The target is 7-cyano-7-deazaguanine reductase from Vulcanisaeta: MIKSIVAKPVDRVELETGFTAICPIDGSVDNYSLRIMYRPRCSSDECTYVELSSLREFLDSFRNKAVYHEDVLNEIMNEIIEAANPSELTIILISEYKGIKYVIERKLNMPDY

The starting binder is a 124-residue nanobody: EVQLVESGGGVVQPGRSLRLSCAASGFTSSDSYMHWVRQAPGKGLEWIGNILNRGNTAYNPSLKSLVTISRDDSTNTLYLQMNSLRAEDTAIYYCARPDVNPPASDSDKDQLSWGKGTLVTVSS

Numbering runs sequentially along each chain, not by an antibody scheme. The site includes a target helix (Met77 to Glu82) with nearby Asn85, met by the binder's CDR1 and CDR2 loops, and a strand and tail (Arg106 to Tyr113), met mainly by CDR3 and the framework. The framework also reaches target Arg41 and Ser43.

All structures and binding changes here are computed predictions, not laboratory measurements. Each variant is built from and compared with the working design, the best one up to that point.

## Variant 1

Does Leu52 to Arg make a tighter or a looser binder? Far looser, by prediction. Binder Leu52 rests against target Ile81, Glu82 and Asn85, and with arginine there is no reliable modelled complex. A long, charged side chain probably suits this partly nonpolar spot poorly.

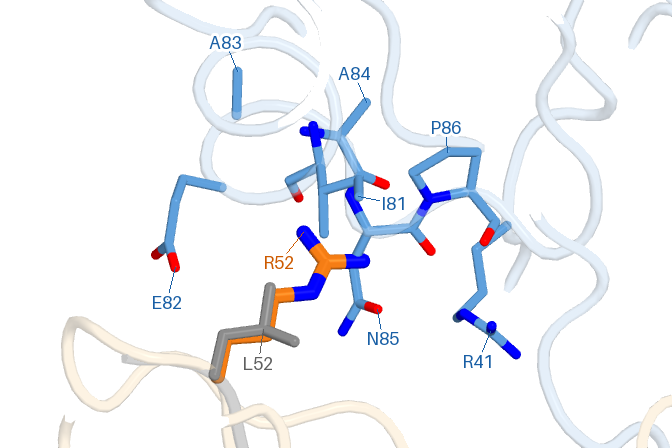
Leu52 to Arg is overlaid on the earlier pose near target Ile81, Glu82 and Asn85, with the old side chain gray, the new one orange and target residues blue. Each close-up shows one of several predicted models, with close polar atoms joined by dashes; the text follows the consensus of the predictions, so the two can differ.

## Variant 2

What do Ser105 to Gly and Asp108 to Pro do to affinity? They raise predicted affinity, and both are carried forward. Binder Ser105 only grazes target Lys107, and glycine has no lasting contact. Binder Asp108 has no steady partner, whereas proline lies against target Asn109, Met110 and Pro111. Its ring may add packing and stiffen CDR3, though neither substitution is tested alone.

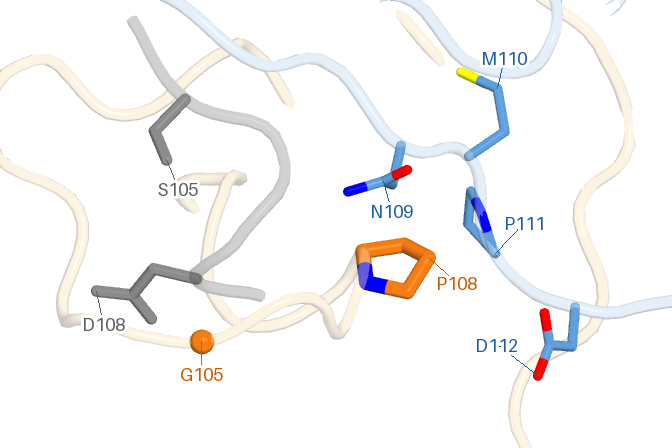
Ser105 to Gly and Asp108 to Pro appear near target Asn109 to Asp112, with the old binder overlaid on the new pose.

## Variant 3

Are Tyr33 to Gly and Arg54 to Asp bad news for binding? Yes, predicted binding suffers badly. Binder Tyr33 hydrogen-bonds to target Asn78 and leans on Ile81, while binder Arg54 forms a salt bridge with target Glu79. The variant cannot be placed reliably, plausibly because glycine removes the ring and aspartate faces like charges.

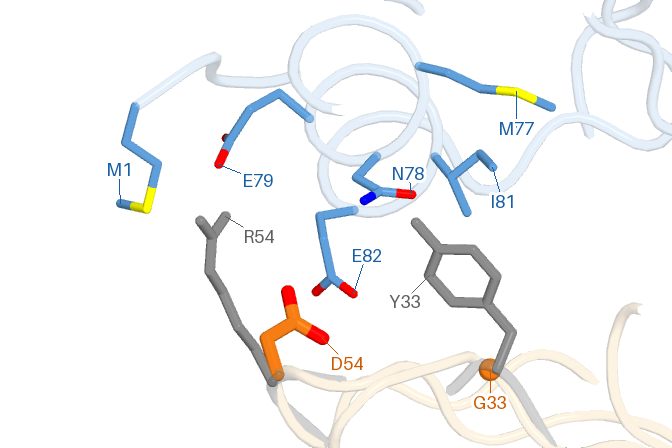
Tyr33 to Gly and Arg54 to Asp are overlaid on the earlier pose near target Asn78, Glu79, Ile81 and Glu82.

## Variant 4

Does binding rise after His35 to Ile and Asp106 to Gln? No, predicted binding falls steeply. In the working design, His35 touches target Met110 and Asp106 pairs with target Lys107. The new arrangement is uncertain, and either altered packing or the missing charge could be responsible.

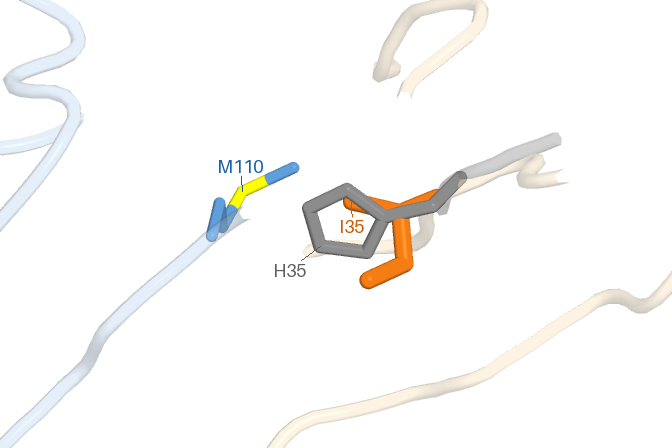
His35 to Ile is shown beside target Met110.

## Variant 5

Following Arg54 to Pro and Gln111 to Asp, how does the binder compare with the working design? It is predicted to bind far worse, with no dependable pose. Proline cannot form the salt bridge to target Glu79 and may distort the backbone that bonds to Glu82. The shorter aspartate may also lose binder Gln111's hydrogen bond to the backbone of target Asn109.

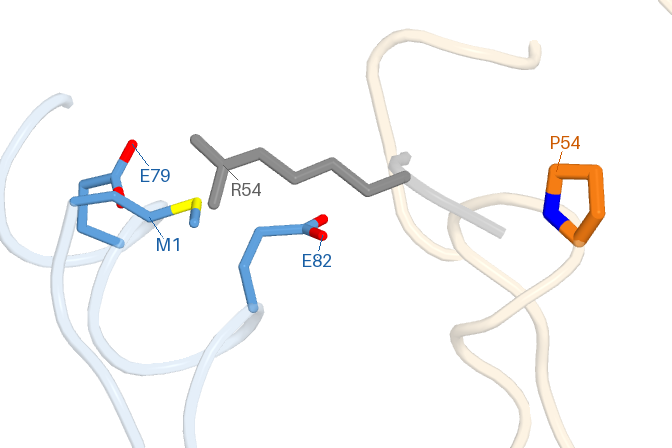
Arg54 to Pro is overlaid on the earlier pose near target Met1, Glu79 and Glu82.

## Variant 6

Is the binder tighter or looser with Tyr33 to Leu and Arg54 to Gln? Much looser in the prediction, and its placement is unresolved. Leucine's side chain cannot hydrogen-bond to target Asn78, and glutamine offers Glu79 no charge, so either loss may matter.

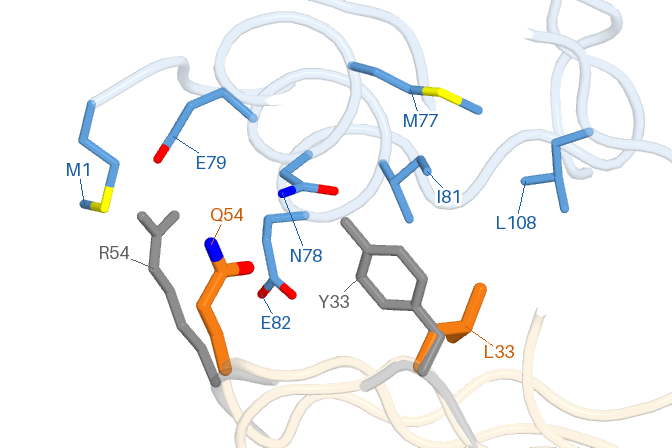
Tyr33 to Leu and Arg54 to Gln are overlaid on the earlier pose near target Asn78, Glu79, Ile81 and Glu82.

## Variant 7

How do Leu52 to Asn and Asn53 to Tyr affect affinity? They sharply reduce computed affinity, leaving no trustworthy complex. Polar asparagine probably replaces leucine poorly against target Ile81. Binder Asn53 meets target Glu82 through a backbone hydrogen bond, so tyrosine's share of the loss is unclear.

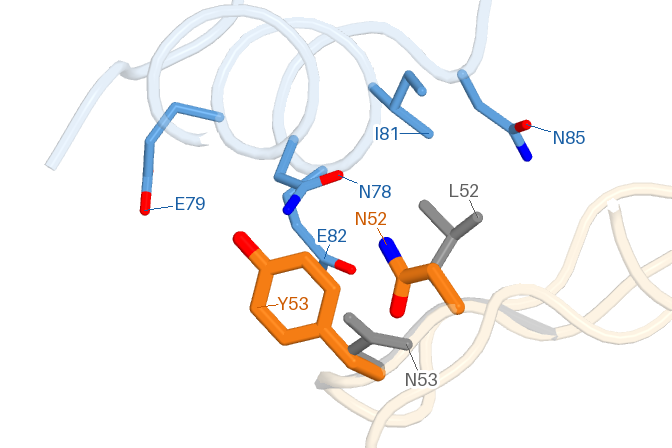
Leu52 to Asn and Asn53 to Tyr are overlaid on the earlier pose near target Ile81, Glu82 and Asn85.

## Variant 8

Do Arg54 to Asp and Pro108 to Gly hurt binding? Yes, modelled binding suffers greatly, and no clear pose emerges. Aspartate again puts negative charge by target Glu79 and Glu82, while glycine removes the ring lying along target Asn109 to Pro111. Both may contribute.

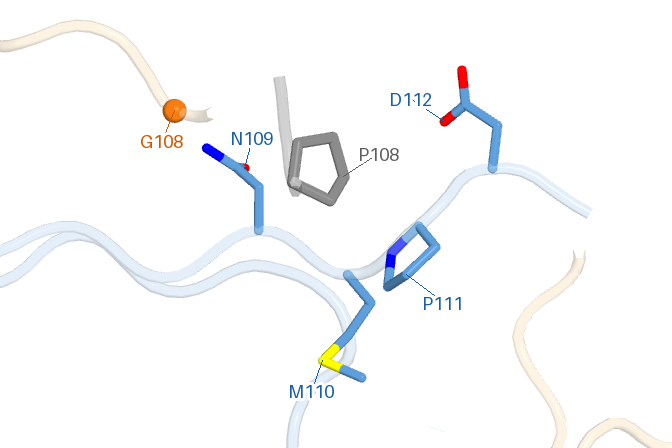
Pro108 to Gly is overlaid on the earlier pose near target Asn109 to Asp112.

## Variant 9

Does Ala58 to Pro increase binding? No, predicted binding drops a long way. Binder Ala58 only brushes target Arg41 and Asn85, so its contacts do not explain why the variant lacks a reliable pose. Proline may disturb the backbone at the end of CDR2.

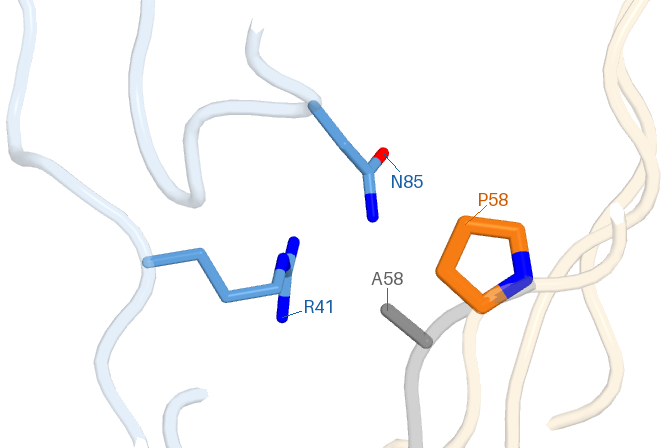
Ala58 to Pro is shown beside target Arg41 and Asn85.

## Variant 10

With Asn53 to Asp and Thr57 to Arg, how does the binder compare? It is expected to bind far worse, and its position is uncertain. Binder residue 53 adjoins target Glu82, which could repel aspartate. Binder Thr57 has no steady target contact, but an effect of arginine cannot be excluded.

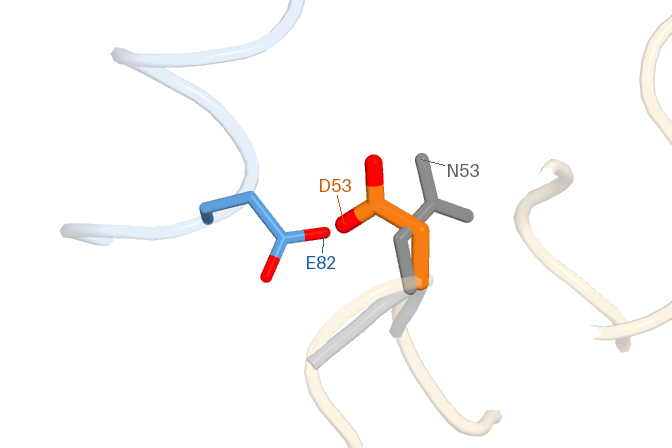
Asn53 to Asp is overlaid on the earlier pose beside target Glu82.

## Variant 11

Do Arg54 to Ile and Ala58 to His tighten or loosen binding? They loosen predicted binding greatly, with no credible complex. Isoleucine cannot pair with target Glu79, and histidine may crowd the space beside target Arg41 and Asn85.

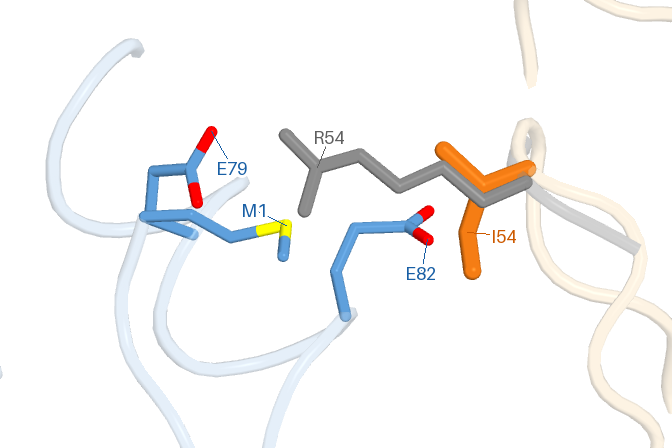
Arg54 to Ile is overlaid on the earlier pose near target Met1, Glu79 and Glu82.

## Variant 12

What happens to affinity with Leu52 to Glu and Gln111 to Tyr? Computed affinity plunges, and the new contacts cannot be established. Glutamate brings negative charge toward target Ile81 and Glu82, a likely mismatch. Bulky tyrosine may also disrupt the hydrogen bond to target Asn109.

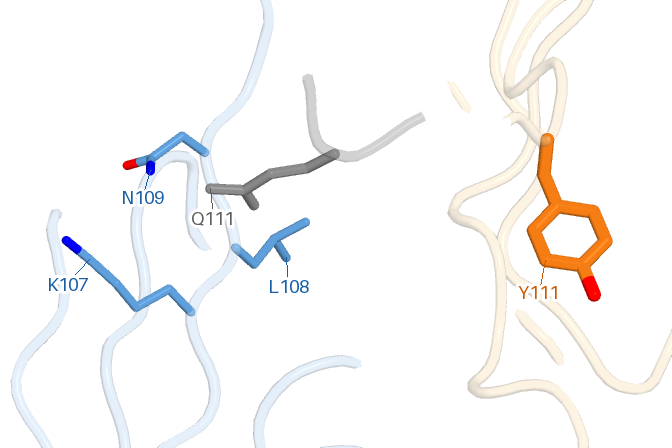
Gln111 to Tyr is overlaid on the earlier pose near target Lys107, Leu108 and Asn109.

## Variant 13

Is Arg54 to Lys bad news for binding? Yes, predicted binding suffers severely, and the binder has no settled placement. Lysine keeps the positive charge, so charge alone appears insufficient. Arginine's reach and flat guanidinium group may fit target Glu79 and Glu82 better.

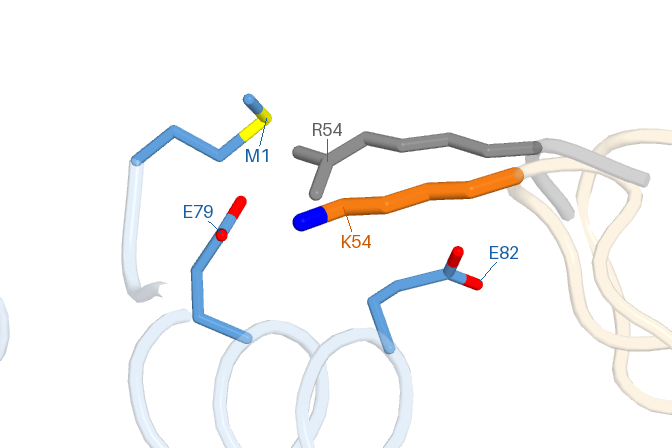
Arg54 to Lys is overlaid on the earlier pose near target Met1, Glu79 and Glu82.

## Variant 14

Does binding rise after Asn53 to Arg and Pro98 to Phe? Yes, predicted binding rises, and both join the working design. Binder Arg53 keeps the backbone hydrogen bond to target Glu82 and adds a hydrogen bond to Asn78. Where proline had no steady contact, Phe98 lies against target Leu108 and Met110. Binder His35 and Val100 also gain contact with target Pro111 and Met77, respectively. Nonpolar packing and a positive charge near the acidic helix could both help.

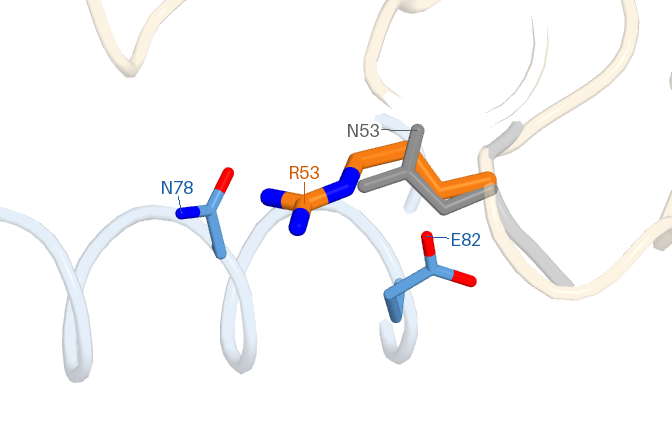
Asn53 to Arg is shown beside target Asn78 and Glu82.

## Variant 15

Following His35 to Val and Arg54 to Lys, how does the binder compare? It is predicted to bind far worse. Valine loses histidine's packing with target Met110 and Pro111. Lysine retains the contacts with target Glu79 and Glu82 but no longer reaches Met1. Binder Tyr33 loses its bond to the backbone of target Asn78, and binder Val100 leaves target Met77. Since lysine fares poorly alone in variant 13, valine's own cost is uncertain.

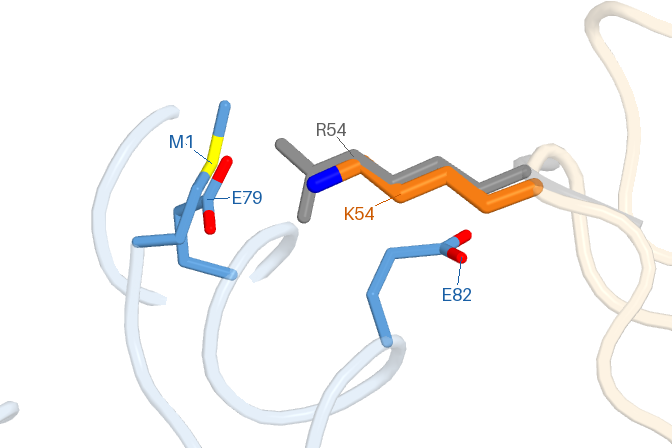
Arg54 to Lys is shown beside target Met1, Glu79 and Glu82.

## Variant 16

Does Lys109 to Phe make a tighter or a looser binder? Tighter, by prediction, and it is carried forward. Lysine has no lasting target contact. Phenylalanine only skims target Pro111, but binder Leu112 now settles against that proline too, so the benefit may be indirect. It comes although binder Tyr33 loses its bond to the backbone of target Asn78 and binder Trp47 parts from target Tyr113.

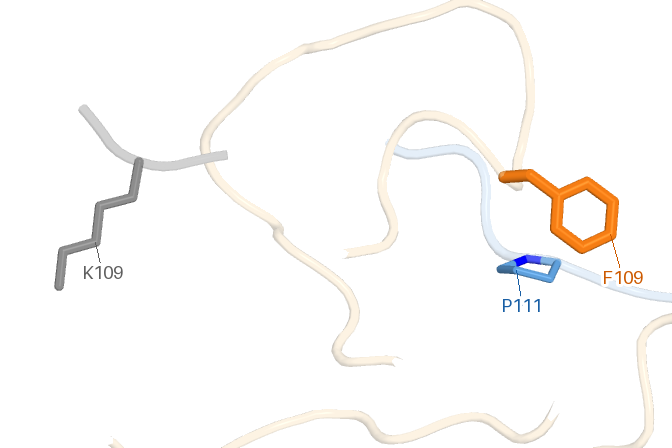
Lys109 to Phe appears beside target Pro111, with the old binder overlaid on the new pose.

## Variant 17

What does Leu112 to Lys do to affinity? It reduces predicted affinity, so leucine stays. Lysine gives up leucine's contact with target Pro111. Binder Phe109 packs more fully there, but apparently cannot compensate.

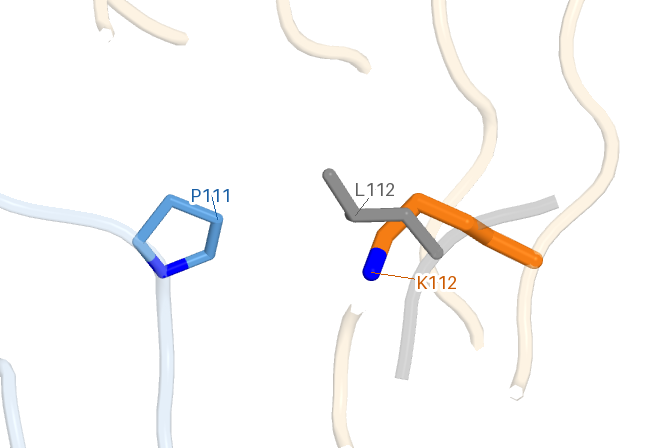
Leu112 to Lys is shown beside target Pro111.

## What the predictions favor

The best design is variant 16, predicted to bind far better than the start, with a confidently modelled interface. It carries Asn53 to Arg, Pro98 to Phe, Ser105 to Gly, Asp108 to Pro and Lys109 to Phe.

Its sequence is: EVQLVESGGGVVQPGRSLRLSCAASGFTSSDSYMHWVRQAPGKGLEWIGNILRRGNTAYNPSLKSLVTISRDDSTNTLYLQMNSLRAEDTAIYYCARFDVNPPAGDSPFDQLSWGKGTLVTVSS

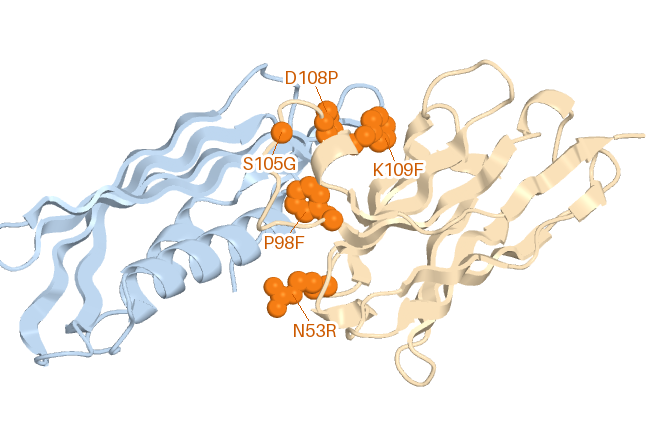
The final complex shows the target in pale blue and the binder in pale orange, with side chains that differ from the start as orange spheres.

At the target helix, the predictions most clearly favor binder Arg54 against Glu79 and Glu82, and nonpolar Leu52 against Ile81. Binder Tyr33, which hydrogen-bonds to target Asn78, and binder Arg53 also appear suitable, though both are tested only in pairs.

Along target Leu108 to Pro111, they favor nonpolar binder side chains: Phe109 and Leu112 on the evidence of single substitutions, and Phe98 and Pro108 on that of pairs. Binder His35 and Trp47 add packing there, while Gly105, Asp106 and Gln111 make backbone-mediated hydrogen bonds with target Asn109.

The predictions argue against replacing binder Arg54, even with lysine, and against polar or charged residues at 52, proline at 58 and lysine at 112.